# Redesigning a minibinder against a thioesterase family protein

The starting design is a 71-residue minibinder that lays its fourth strand alongside a strand of its target, a thioesterase family protein from an Anaerolineae bacterium.

Target sequence: MSRVKLEEQPTYEFSHTVTVRVTDLNYGNHLANDAVVGLISEARVHLLRTLGLSELNLGDGQTGIILGDLVVNFKAEGFLFDVLHIDCHIGDISRKSFRIFYRLSKDAQLVALAETGIITFNYADRQTVSIPNTFLQALNNYQNS

Starting design: DDVYRLREGDVEAVARVVARGIDEDGESYAAIRIDLRDPDTKRPLNISLYQPWPFDLRSLARSALREFRLQ

Predicted starting complex, target first:
């Protein structure tokens, strides 16, 4: 079977920092693989907040997001009290979807690469919808400020 | 053997080891797929993990299910 191998992006315009806590560890005293999935979700929430948005409101009061897929390539182990930098990039923008690219690192050592496929969604109607212009404007304003 | 199935409420998660190998750097890895589905509300979610160290399918399935339900 083939393996999905993720590559680092040329640029990452968003950054978030988190310190590994005791509750992030597994039985082997390493940063748990499942905790990394949660840290990716946290970074996504912070990314949207940086744009003045949230997962339920992309600026138009009615459009949110759902996760379509998640890919993680684990590269190195994390340990208690490691300070993780989570760098994010938004790309592959389509009519109803975009991708977020994540790079997790500590002291310049790569810990993980990840991607999430994001689908814009109206929760009230339970339907996929086009990316709202409010999101595109917020993103463009952020990249040009 | 390399499959773990977890159901909580209406959501089911199925975690599978779909491949093992040696990567280009000579390190062993496991490729793990977790498929989640809520028959009443949402599209399926696919999670793919590629890692070179030990894992627990039960723990991964629980974490994936928790993240899915938060949406």
């Amino acid at each position: 079977m083939s393996r999905v191998k993720l590559e680092e992006q040329p640029t990452y315009e968003f950054s978030h920092t988190v310190t590994v806590r005791v509750t992030d560890l597994n039985y082997g005293n390493h940063l748990a693989n499942d905790a990394v999935v949660g840290l990716i979700s946290e970074a996504r929430v912070h990314l949207l907040r940086t744009l003045g948005l949230s997962e339920l409101n992309l600026g138009d009061g009615q459009t949110g997001i759902i996760l379509g897929d998640l890919v993680v390539n684990f590269k190195a182990e994390g340990f208690l009290f490691d300070v993780l930098h989570i760098d994010c990039h938004i790309g592959d923008i389509s009519r109803k979807s975009f991708r977020i690219f994540y790079r997790l690192s500590k002291d310049a050592q790569l810990v993980a690469l990840a991607e999430t496929g994001i689908i814009t969604f109206n929760y009230a109607d339970r339907q996929t919808v086009s990316i709202p212009n409010t999101f595109l404007q917020a993103l463009n304003n952020y990249q040009n400020s | 053997d390399d499959v773990y199935r977890l159901r909580e409420g209406d959501v089911e998660a199925v975690a599978r080891v779909v491949a093992r190998g040696i990567d280009e750097d000579g390190e062993s890895y496991a490729a793990i797929r977790i498929d989640l589905r809520d028959p009443d509300t949402k599209r399926p979610l696919n999670i793919s993990l590629y890692q070179p160290w030990p894992f627990d399918l039960r723990s991964l399935a629980r974490s994936a299910l928790r993240e899915f339900r938060l949406q």

All structures and binding effects here are inferred by computation, not observed. Target residues are always labelled as such; the others belong to the binder.

The backbones of N46, S48 and Y50 hydrogen-bond to those of target L70, V72 and F74, while L45, I47 and L49 rest against the same strand. In the following loop, Q51 and W53 hydrogen-bond to target N33. The binder's helix then meets target N33, D34 and S41 through L60, S63 and E67.

## Round 1: F55M, L60I, E67D

The F55M, L60I, E67D variant is predicted to bind less avidly than the starting design, which is retained. The variant cannot be placed reliably, so its contacts are unknown. The shorter aspartate may fail to reach target S41, or isoleucine may fit poorly against target N33 and D34.

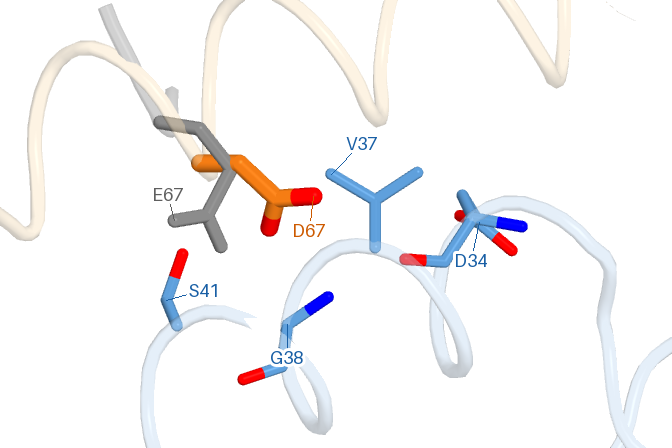
E67D overlaid on the earlier pose, with the old side chain gray, the new one orange and target D34, V37, G38 and S41 blue. Dashes in these pictures mark polar contacts in a single prediction; the text counts only contacts that most of the models share.

## Round 2: Q51N

On this prediction, Q51N would make binding much stronger, and the variant becomes the best design so far. One methylene shorter, asparagine gives up the hydrogen bond to target N33 and only grazes the surface. Nearby, W53 gains contact with target L31 and A32 and a backbone hydrogen bond to target N33. The smaller residue may let the loop settle better, outweighing losses such as the salt bridge from E24 to target K5.

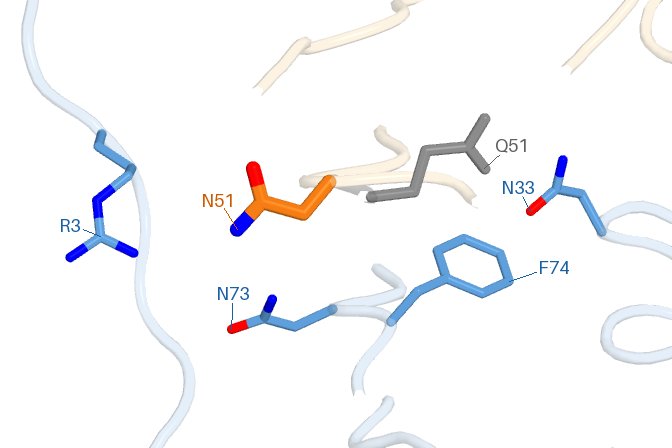
Q51N with target R3, N33, N73 and F74.

## Round 3: R43H, Y50Q, L70R

The predicted effect of R43H, Y50Q and L70R is to improve binding, and all are kept. H43 touches target I66, as arginine does, and adds target F121. Q50 preserves the strand pairing and hydrogen-bonds to the backbone of target S2 and V4. R70 replaces a leucine that has no lasting contact and forms a salt bridge with target E55, though near the like charge of target R44. Any of these could contribute.

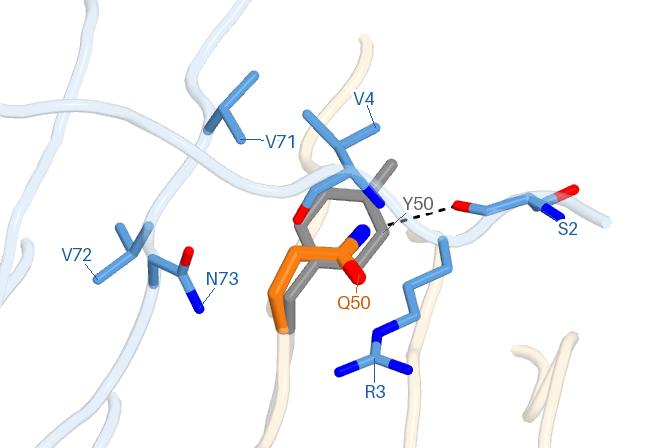
Y50Q with target S2, R3, V4 and V71 to N73.

## Round 4: A31D, N46R, F55Q

With A31D, N46R and F55Q, the modelled complex seems more tightly bound, so these carry forward. Two marginal nonpolar contacts become polar bonds, a plausible source of the gain: D31 forms a salt bridge with target R3, and Q55 hydrogen-bonds to target N33. Position 46 keeps its backbone bonds to target G68 and L70.

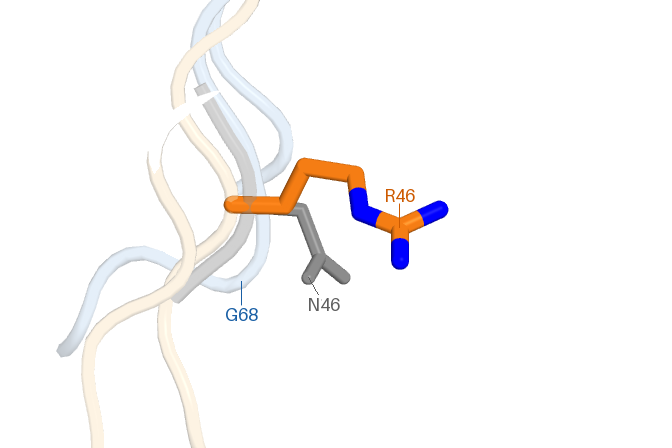
N46R beside target G68.

## Round 5: H43R, W53G

The H43R, W53G variant is expected to bind far less avidly than the best design so far and is dropped. R43 keeps histidine's hydrogen bond to target T128 but leaves target I66. G53 loses tryptophan's contacts with target H30 and E77 and its backbone bond to target N33. Both sites lose packing, but their shares of the cost cannot be separated.

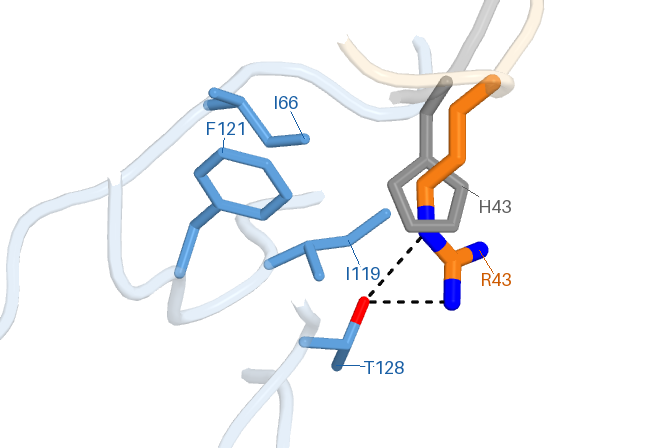
H43R with target I66, I119, F121 and T128.

## Round 6: R46N, I47L, S48G

On this prediction, R46N, I47L and S48G would make binding much weaker, and none is kept. The strand pairing survives, and L47 still meets target L70, but G48 has no side chain to lay against target V71. Glycine's flexibility may also destabilize the strand.

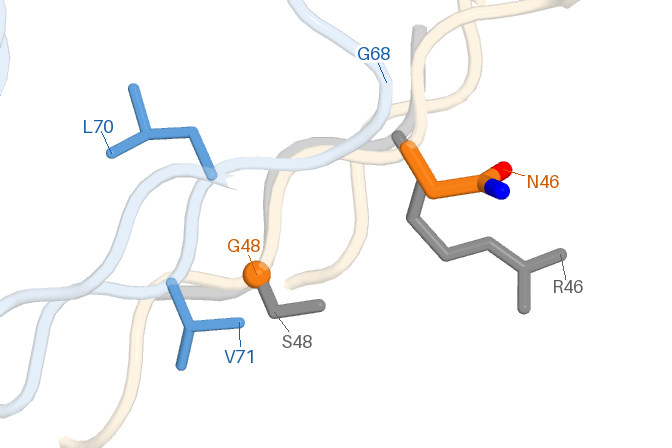
S48G and R46N with target G68, L70 and V71.

## Round 7: D31P, K42R, Q50E

What D31P, K42R and Q50E do to computed binding is reduce it, so they are set aside. Proline removes the salt bridge to target R3. E50 stays paired with the target strand but loses the hydrogen bonds to target V4 and N73, perhaps because a carboxylate cannot donate them as an amide can. Neither residue at 42 makes a lasting contact.

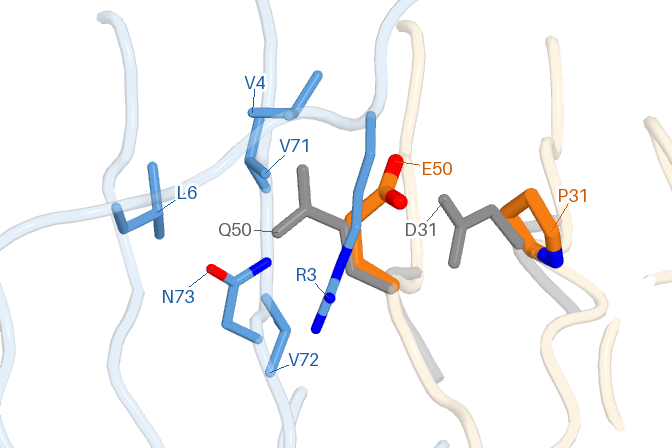
Q50E and D31P with target R3, V4, L6 and V71 to N73.

## Round 8: D31E, R46Q, L49P

With D31E, R46Q and L49P, the predicted complex seems far more loosely bound, and the variant is discarded. No dependable placement emerges. L49 normally lies against target V72 and F74 in the middle of the paired strand, where proline, with its constrained ring and missing amide hydrogen, is a plausible disruptor.

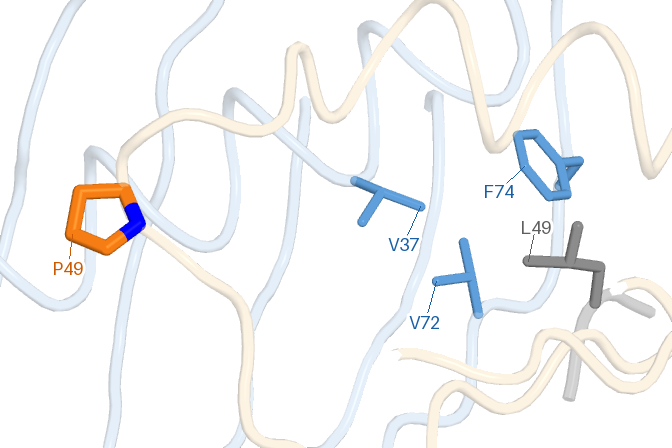
L49P overlaid on the earlier pose, with target V37, V72 and F74.

## Round 9: H43F, R46N

The H43F, R46N variant is predicted to bind less avidly than the best design so far, which stands. Phenylalanine touches target I66, F121 and T128 but cannot reproduce histidine's hydrogen bond to the last. N46 retains the backbone bonds, although asparagine generally suits strands less well than arginine. Either change could be responsible.

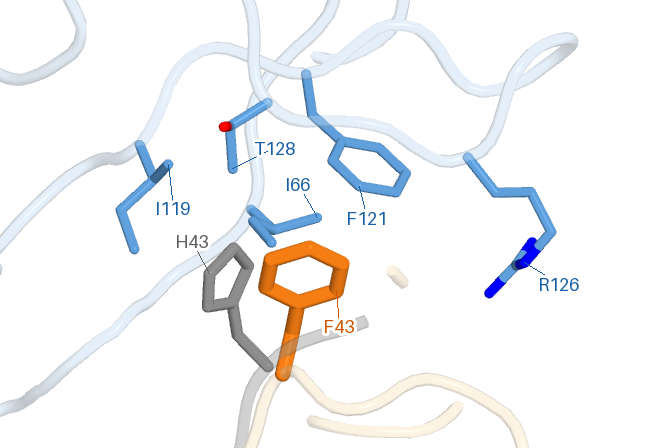
H43F with target I66, I119, F121, R126 and T128.

## Round 10: S48I

On this prediction, S48I would leave binding about the same, so serine stays. Isoleucine makes the same backbone bonds to target L70 and V72 and likewise touches target V71, while E67 gains contact with target V37. The serine hydroxyl appears dispensable.

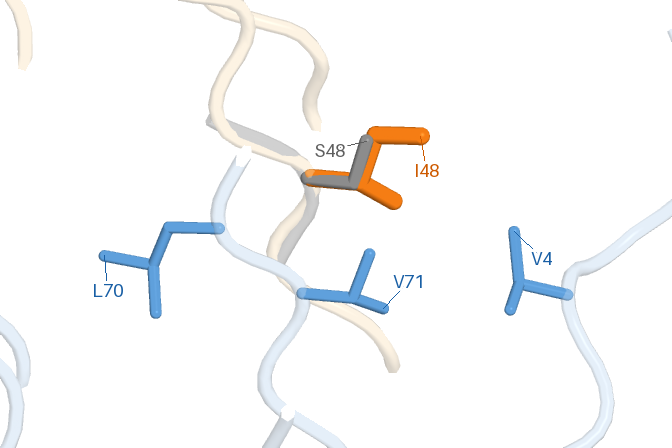
S48I with target V4, L70 and V71.

## Round 11: D31E, K42L, S48F

The computed effect of D31E, K42L and S48F is to reduce binding sharply, and they are dropped. Despite its unchanged charge, E31 loses the salt bridge to target R3, which pairs with D23 instead. Side-chain length may therefore matter at 31. F48 keeps serine's contacts and position 42 remains uninvolved, though a cost from either cannot be excluded.

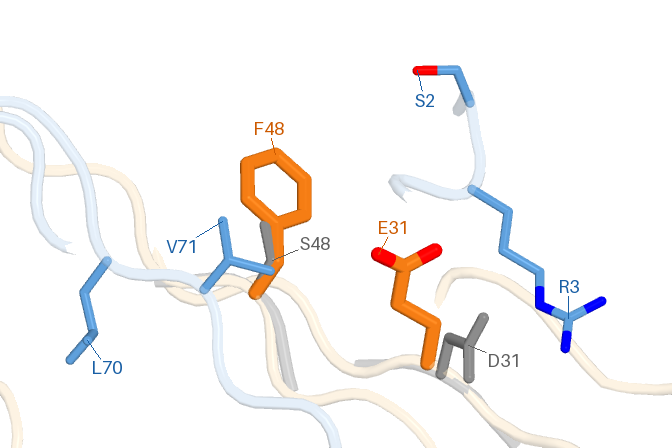
S48F and D31E with target S2, R3, L70 and V71.

## Round 12: Y29W, P44T

With Y29W and P44T, the modelled complex seems more tightly bound, and both are kept. Their own contacts do not explain this: W29 loses tyrosine's contact with target R3, and T44, like proline, only brushes target L67 and G68. Removing proline may relax the strand, since H43 gains a hydrogen bond to the backbone of target L67, T41 meets target R126 and Q50 meets target V71.

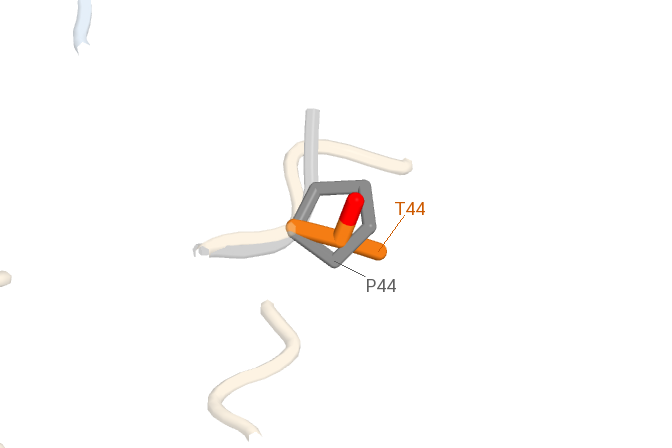
P44T, with no target residue near enough to draw.

## Round 13: V18L, I47T

The V18L, I47T variant is expected to bind far less avidly than the best design so far and is not kept. Its position on the target is uncertain. V18 has no persistent contact to lose, whereas I47 rests on target L70, a nonpolar neighbor that may suit threonine's hydroxyl poorly. L18 could also disturb the binder's fold.

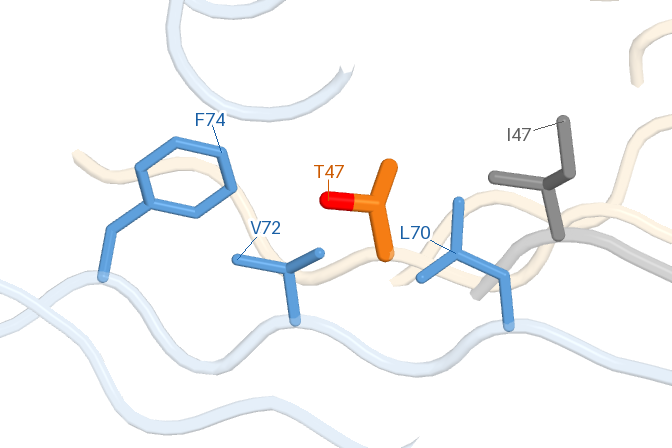
I47T overlaid on the earlier pose, with target L70, V72 and F74.

## Round 14: L45I, R46N, W53G

On this prediction, L45I, R46N and W53G would make binding much weaker, so the variant is set aside. Where leucine spans target L67 to D69, the β-branched isoleucine reaches only target L67. N46 keeps its backbone bonds, and G53 loses nearly all of tryptophan's contacts. The whole binder shifts, with D23 and D25 pairing with target K5 and Q50 losing its bond to target V4, which makes the cause hard to assign.

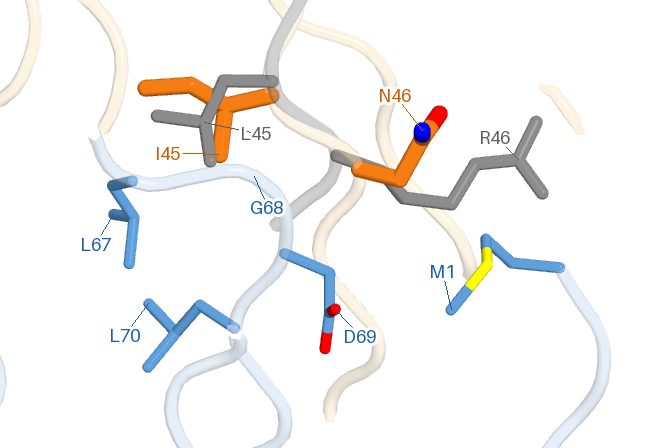
R46N and L45I with target M1 and L67 to L70.

## Round 15: I47V, L49V, E67Q

What I47V, L49V and E67Q do to predicted binding is reduce it greatly, and the best design so far stands. V47 still touches target L70, but V49 loses target V72 and holds only target F74. Neutral Q67 gives up both the salt bridge to target R44 and the hydrogen bond to target S41. Lost reach at 49 and lost charge at 67 are the likelier causes.

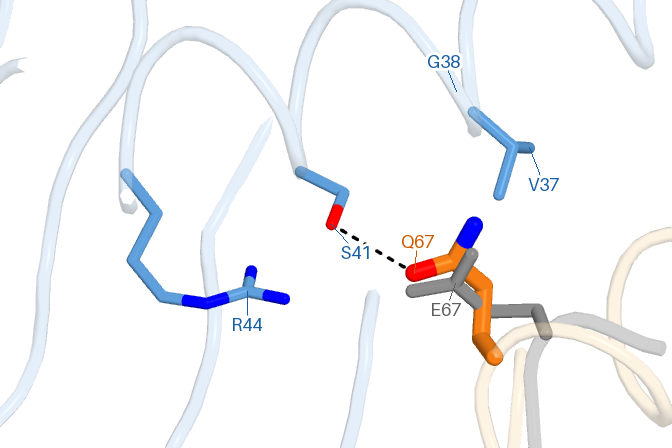
E67Q with target V37, G38, S41 and R44.

## Round 16: Q55K

With Q55K, the computed complex seems more loosely bound, so glutamine stays. Lysine loses the hydrogen bond to target N33 and finds no stable partner, suggesting that a neutral amide suits this spot better. P54 gains a backbone bond to target N33, but Q50 leaves target V71 and W53 leaves target E77.

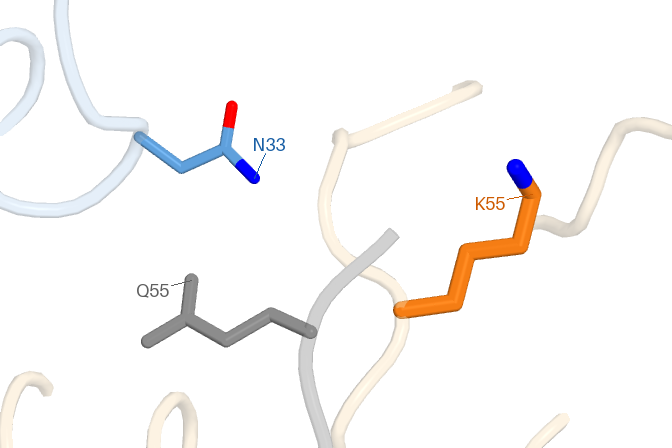
Q55K beside target N33.

## Round 17: T44E, L45W, S48H

The T44E, L45W, S48H variant is predicted to bind far less avidly than the best design so far and is discarded. W45 exchanges leucine's contact with target G68 for one with target L70, while positions 44 and 48 keep their partners. Bulky rings may sit awkwardly along the paired strands, but the contacts alone do not explain so large a loss.

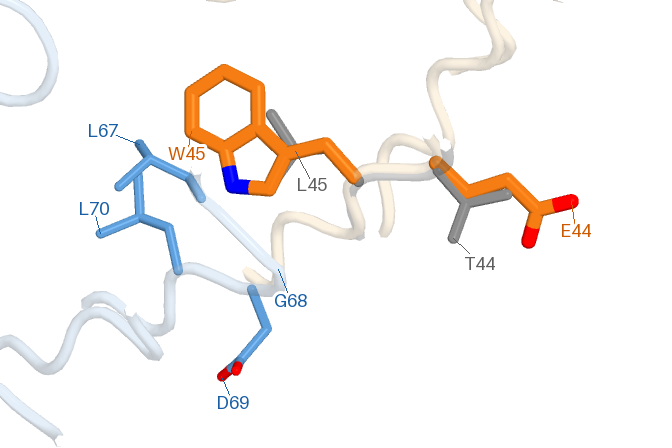
L45W and T44E with target L67 to L70.

## Round 18: I47V, P52A, W53G

On this prediction, I47V, P52A and W53G would make binding stronger, and all are kept. V47 and A52 preserve the contacts with target L70 and F74, respectively. G53 sheds tryptophan's broad contacts, but its surroundings rearrange: N51 bonds to the backbone of target F74, D56 replaces Q55 as the partner of target N33, and S59 meets target D34 as S63 loses a hydrogen bond there. Since W53G also appears in the much weaker predictions of rounds 5 and 14, its effect may depend on context, perhaps on removal of the adjacent proline.

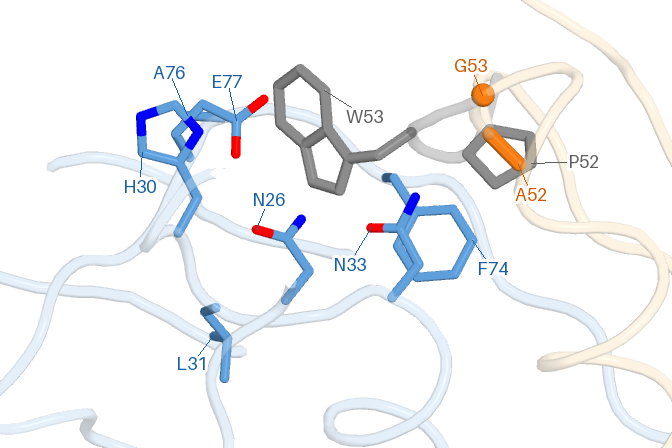
W53G and P52A with target N26, H30, L31, N33, F74, A76 and E77.

## The final design

The round 18 variant is the best overall, with a confidently modelled interface and far stronger predicted binding than the start. It carries Y29W, A31D, R43H, P44T, N46R, I47V, Y50Q, Q51N, P52A, W53G, F55Q and L70R.

Final sequence: DDVYRLREGDVEAVARVVARGIDEDGESWADIRIDLRDPDTKHTLRVSLQNAGPQDLRSLARSALREFRRQ

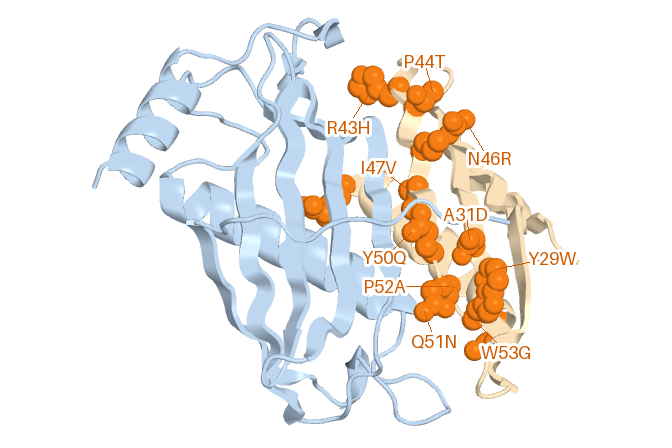
The final complex, with the target pale blue, the binder pale orange and side chains that differ from the start as orange spheres.

## What this target wants from a binder

The predictions favor a regular strand whose positions 46, 48 and 50 pair with the backbone of target G68, L70, V72 and F74. Along it, they favor leucine at 45 and 49, isoleucine or valine at 47, and serine or isoleucine at 48. Variants with proline at 49, threonine at 47, glycine at 48, rings at 45 or 48, or a return to asparagine at 46 fare worse, though always alongside other mutations.

Around the strand, the favored designs match polar partners: aspartate at 31 for target R3, glutamine at 50 for target V4 and N73, glutamate at 67 for target S41 and R44, and arginine at 70 for target E55. Histidine at 43 covers target I66 and F121, while D56, S59, L60 and S63 hold the helix against target N33 and D34.

The clearest preferences come from single mutations near target N33, where the predictions strongly favor asparagine over glutamine at 51 and disfavor lysine in place of glutamine at 55.